Mutating a minibinder against a nucleotidyltransferase domain-containing protein

A phenylalanine in a loop, just past the end of a helix, was the most distinctive residue of this site on a nucleotidyltransferase domain-containing protein. A tyrosine, a leucine and several aspartates were its neighbours, and an 86-residue minibinder met them with two helices. All structures and binding effects described here were computed, and none was measured.

Target sequence: MLEPAREYRIRLEQKLGSRLIEVRVFGSRARGDARPDSDLDLFVLVDRADRATRNLATDVATDLNLERGFDPYLAPLVMDRVEFDDLRRRERRLVRDIVNEGIPV

Starting binder: SEEKMLKILEASVEKQTKEAAKGPSPKVIRMAGQIADKLLKIKDKKSPLFKKVRKKLINFLNEDLKKYPPDSSEARELRRQLRALN

The phenylalanine was F70. The target's side of the site comprised D59, T62, D63, N65 and L66 in helical structure, and D37, D39, G69, F70, D71 and Y73 in loops. The binder contributed I8, L9 and K15 from helix 1, and K27, R30, M31, Q34, I35, K38 and K41 from helix 2. Each step made one binder mutation in the parent, meaning the best design so far, and was compared with it.

The first step, S12E, replaced a helix 1 serine that only grazed the target's L66 and F70. It was predicted to be harmless, with no real gain, and the parent stayed. The glutamate packed against F70, while the binder's Q34 lost its hydrogen bond to the target's T62. The extra packing may have been offset by bringing a negative charge to an acidic site.

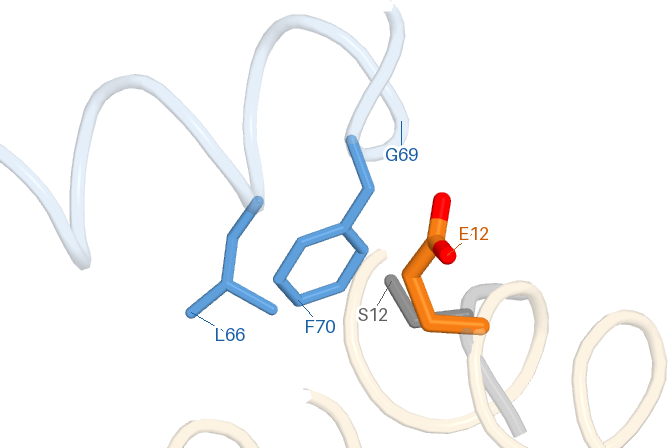
S12E beside target L66, G69 and F70, with the old side chain gray, the new one orange and target residues blue. The close-ups each come from a single predicted structure, whose polar contacts are dashed; a bond that most other predictions lack is treated as absent in the text.

M31K changed a helix 2 methionine that lay against the target's F70 and Y73. The mutation was predicted to be helpful, and the variant became the parent. Lysine kept both contacts, while the binder's K27 left Y73 and moved its salt bridge from the target's D39 to D37. Lysine probably suited the position because its hydrocarbon stem could cover the rings while its positive tip complemented the acidic surface.

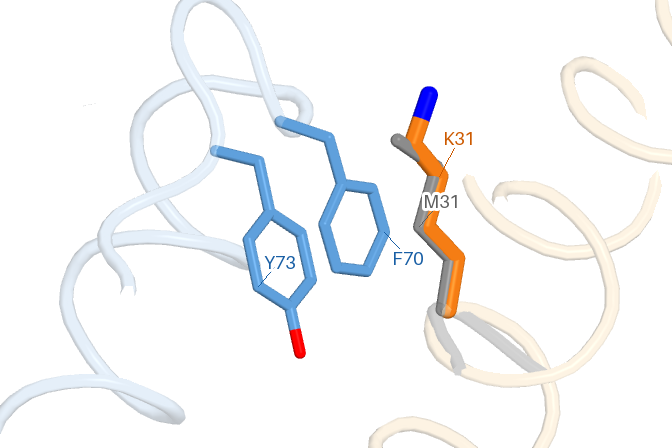
M31K with target F70 and Y73.

Q34F altered a well-connected helix 2 glutamine, which hydrogen-bonded to the target's T62, N65 and Y73 and packed against T62, F70 and Y73. The prediction was that this was very harmful, so it was dropped. No reliable binding arrangement emerged, perhaps because a rigid ring was too bulky for the space among those residues.

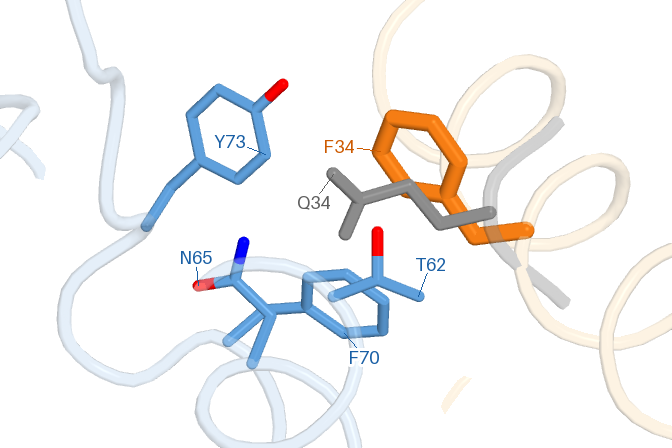
Q34F with target T62, N65, F70 and Y73.

In helix 1, Q16F replaced a glutamine that just brushed the target's F70. It was predicted to be harmful and was not kept. The new ring did pack against F70, and the binder's K38 gained contact with the target's T62, but binder K27 lost its salt bridge to target D37. Added packing here may have disturbed the fit elsewhere.

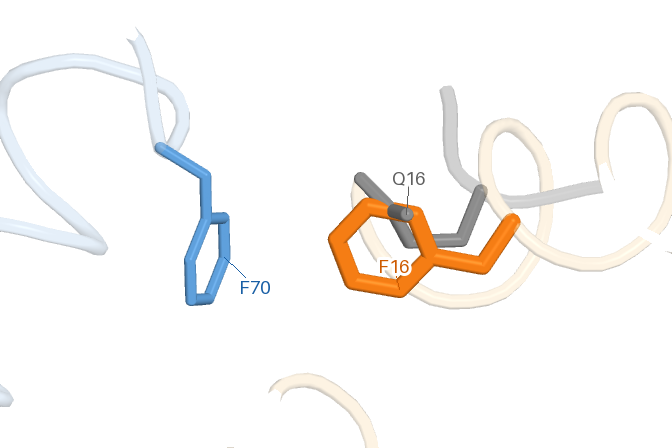
Q16F with target F70.

The next step, L9Y, enlarged a helix 1 leucine resting on the target's L66. A strongly harmful effect was predicted, and the leucine stayed. Tyrosine still touched L66, but the bridge from binder K27 to target D37 was lost. The contacts hardly explained so large an effect, though a bigger, more polar side chain may have fitted poorly.

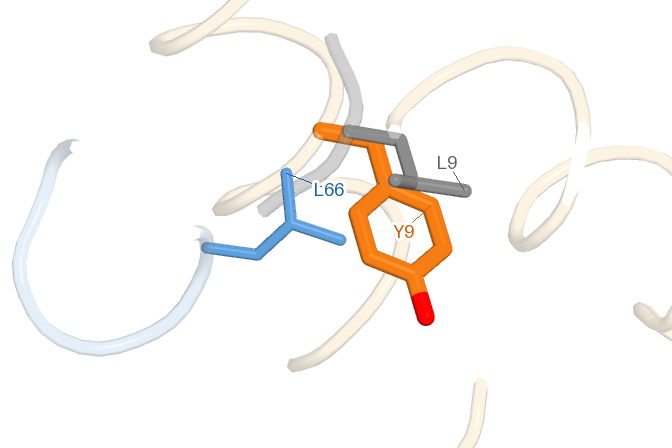
L9Y with target L66.

Q34T shortened the glutamine that bonded to the target's T62, N65 and Y73. This was predicted to be harmless, about level with the parent, which was retained. Threonine made none of those hydrogen bonds but still packed against T62 and F70, and the binder's K38 gained contact with T62. The bonds therefore seemed dispensable when a compact side chain preserved that packing.

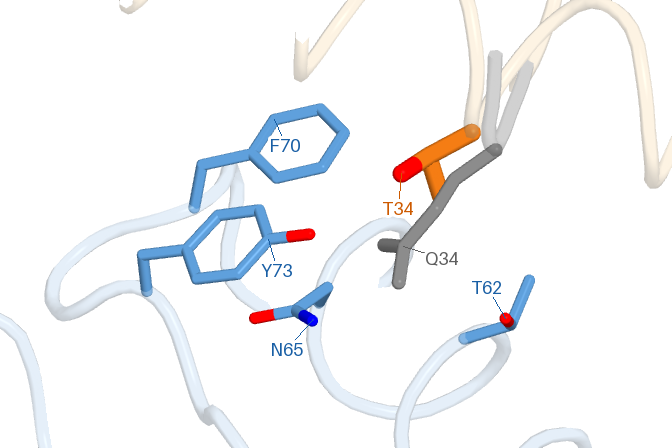
Q34T with target T62, N65, F70 and Y73.

K41Y removed the helix 2 lysine that formed a salt bridge with the target's D59. It was rejected, being predicted to be highly harmful. The variant could not be placed on the target with confidence. Tyrosine had no positive charge to offer D59, suggesting that this ion pair helped anchor one end of the interface.

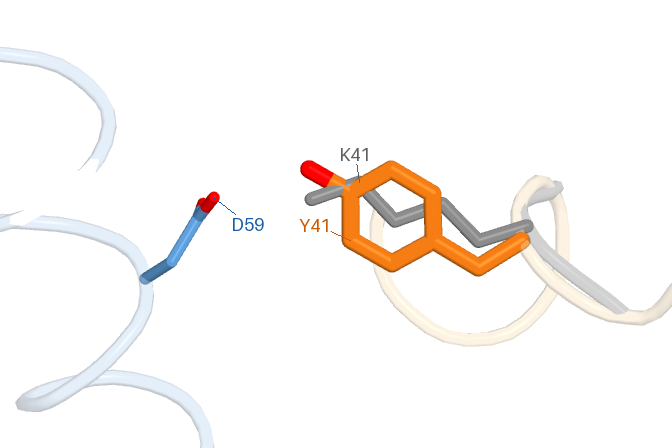
K41Y laid onto the parent's pose, with target D59.

Earlier in helix 2, R30F replaced an arginine that paired with the target's D39 and leaned on Y73. This was predicted to be very harmful, and the parent stood. The modelling gave no dependable pose. A phenyl ring might have packed on Y73, but it could not have supplied the charge that D39 probably needed.

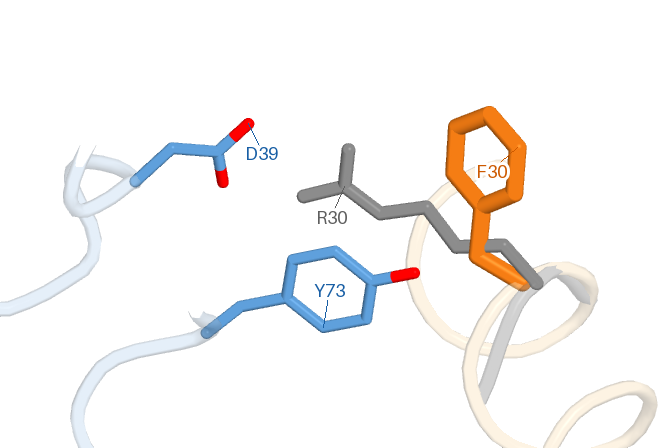
R30F laid onto the parent's pose, with target D39 and Y73.

Q34L put a nonpolar residue in place of the glutamine among the target's T62, N65, F70 and Y73. The change was predicted to be harmful and was discarded. Leucine packed against both aromatic rings but lost the hydrogen bonds and all contact with T62. Since threonine had managed without the bonds, shape and the missing T62 contact were likelier causes.

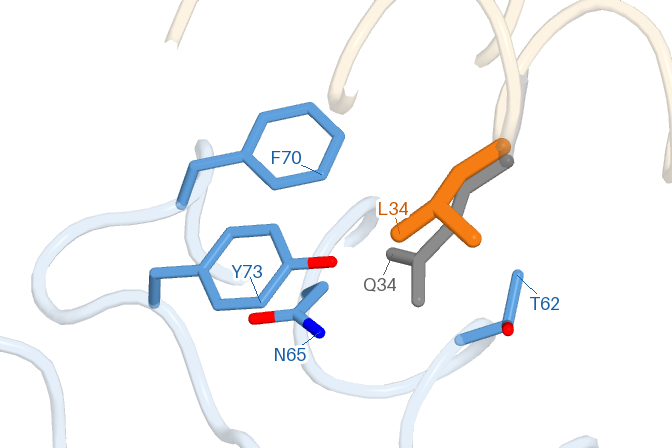
Q34L with target T62, N65, F70 and Y73.

K38G stripped the side chain from a helix 2 lysine that bridged to the target's D63 and packed against L66. Its predicted effect was severely harmful, so the lysine remained. Glycine only skimmed T62 and L66, and the binder shifted. Its I8 moved from the target's L66 to G69 and F70, its L9 reached F70, and its K15 and K27 lost their hydrogen bonds to the target backbone. Lost charge, lost packing and glycine's weak helix preference could all have contributed.

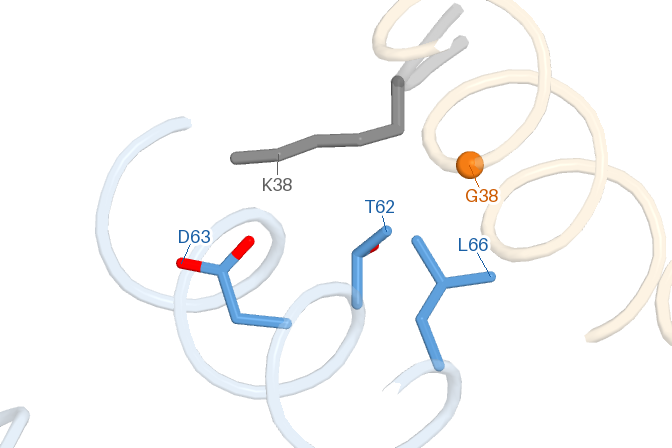
K38G with target T62, D63 and L66.

R30I exchanged the arginine on the target's D39 and Y73 for a branched hydrophobic residue. It was predicted to be very harmful and went no further. Isoleucine scarcely reached Y73, and the binder's Q34 lost its T62 hydrogen bond and F70 packing. Binder K27 switched its salt bridge from target D37 to D39, which apparently did not make up for the arginine.

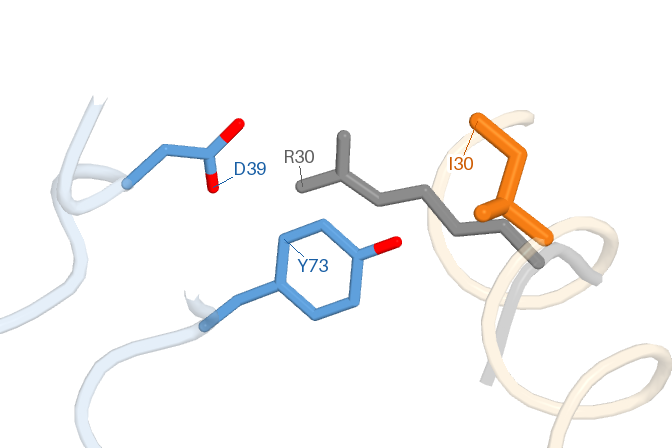
R30I with target D39 and Y73.

With R30V, the same arginine, partner to the target's D39 and Y73, became a small valine. The result was predicted to be strongly harmful, leaving the parent in place. Valine packed against Y73, but the D39 salt bridge was gone, as was the one from binder K27 to target D37. All three replacements lacked a positive charge, which was probably their shared problem.

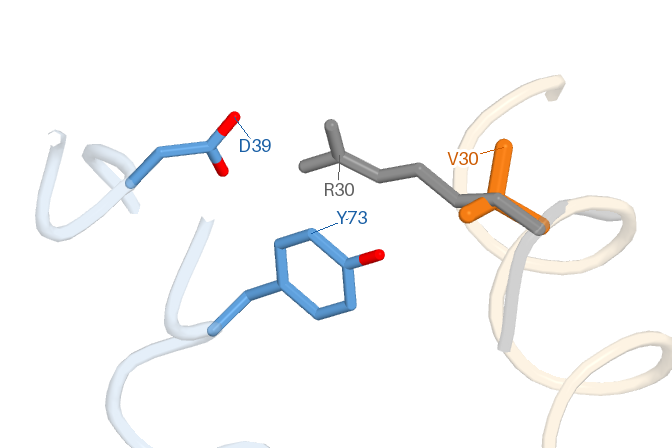
R30V with target D39 and Y73.

Q34H offered a polar ring in place of the glutamine bonded to the target's T62, N65 and Y73. It was predicted to be very harmful and was not adopted. Histidine kept the packing and lost only the N65 bond, which threonine had also lacked, so the contacts did not explain the result. Taken with Q34F, it suggested that rings fitted badly here.

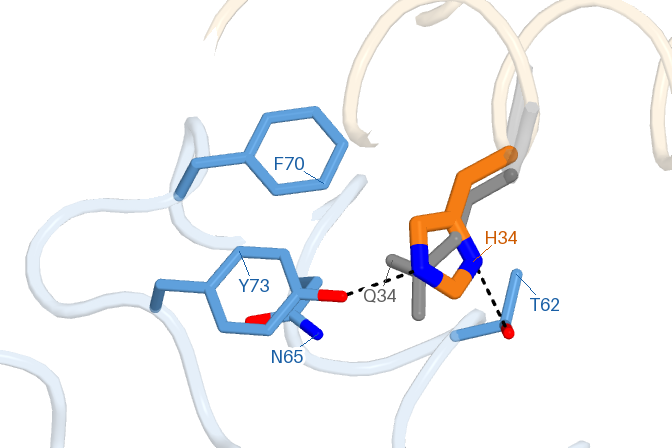
Q34H with target T62, N65, F70 and Y73.

I35P replaced a helix 2 isoleucine that packed against the target's F70. The mutation was predicted to be highly harmful and was set aside. No trustworthy complex was obtained. Proline lacks a backbone NH and probably distorted the helix carrying most of the interface, so this said little about the F70 contact itself.

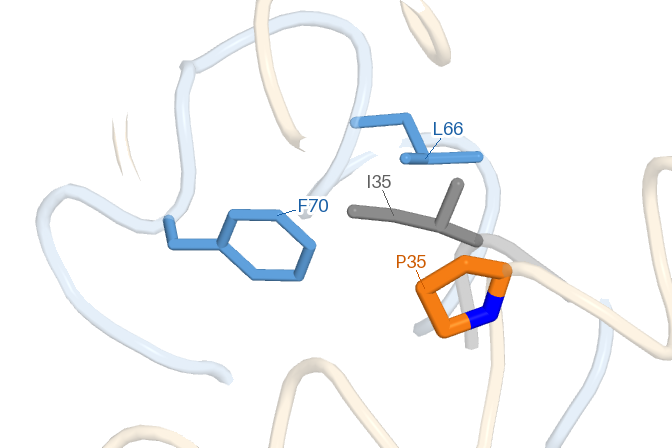
I35P laid onto the parent's pose, with target L66 and F70.

S12N returned to the helix 1 serine that lightly touched the target's L66 and F70. This one was predicted to be helpful and joined M31K in a new parent. Asparagine packed against both residues and hydrogen-bonded to the L66 backbone, although the binder's Q34 lost its bond to the target's T62. Unlike glutamate, the neutral amide could donate a hydrogen bond, which probably suited the end of the target's helix.

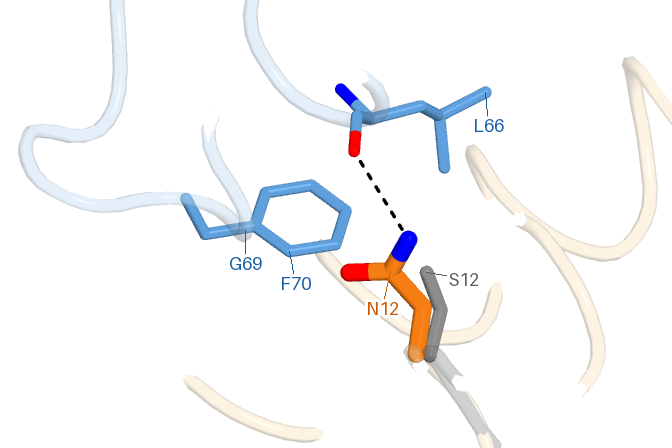
S12N with target L66, G69 and F70.

Q34D changed the glutamine that now bonded to the target's N65 and Y73 and packed against T62, F70 and Y73. A harmful effect was predicted, and glutamine was kept. Aspartate retained only the F70 packing and the Y73 bond. Like leucine it lost contact with T62, and its negative charge was probably unwelcome on an acidic surface.

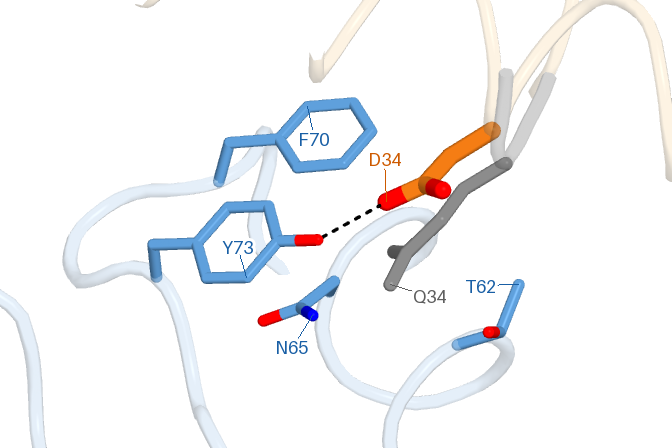
Q34D with target T62, N65, F70 and Y73.

Q16Y replaced the helix 1 glutamine at the fringe of the target's F70. It was predicted to be harmful, so the parent was unchanged. Tyrosine packed against F70 and hydrogen-bonded to the G69 backbone, but the binder's N12 lost its packing on L66 and F70, and its I35 lost F70. As with phenylalanine, a ring here seemed to gain contacts at the expense of others.

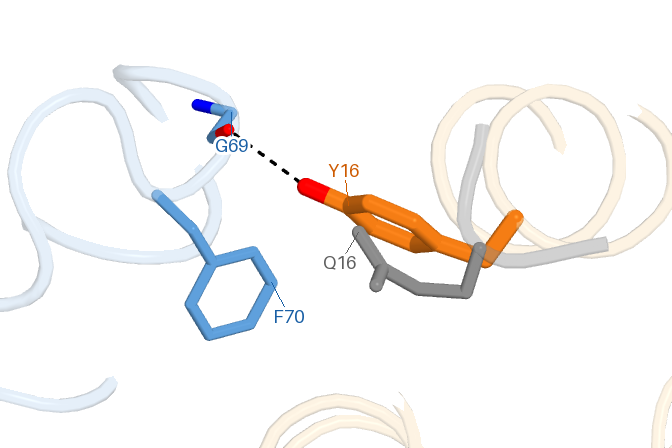
Q16Y with target G69 and F70.

The best design overall carried M31K and S12N. It was predicted to bind far better than the starting design, with a confidently modelled interface.

Final binder: SEEKMLKILEANVEKQTKEAAKGPSPKVIRKAGQIADKLLKIKDKKSPLFKKVRKKLINFLNEDLKKYPPDSSEARELRRQLRALN

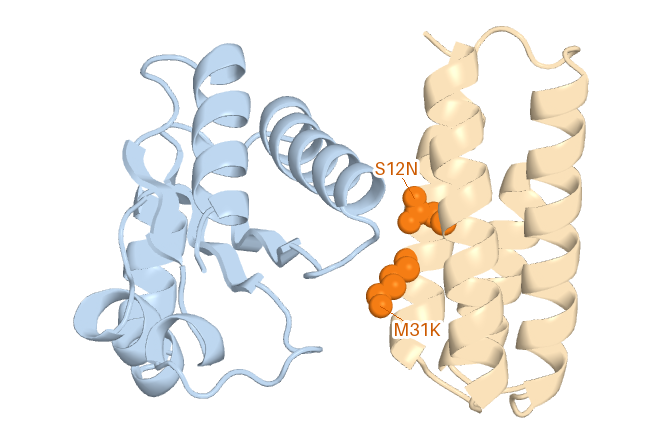
The final complex, with the target pale blue, the binder pale orange and the side chains that differ from the start as orange spheres.

Overall, the predictions favored a binder that covered the target's L66, F70 and Y73 and met its aspartates with positive charge. In helix 2, that meant R30 for target D39, K38 for D63 and K41 for D59, with K27 reaching D37. Lysine was preferred to methionine at binder position 31, beside I35 on the target's F70. Position 34 suited glutamine or threonine, both of which packed against the target's T62 and F70. In helix 1, I8 and L9 covered target L66, while N12 and K15 bonded to the backbone of L66 and G69.

The predictions disfavored aromatic rings at binder positions 9, 16 and 34, leucine or aspartate at 34, loss of the basic side chains at 30, 38 or 41, and proline or glycine at the helix 2 positions where they were tried.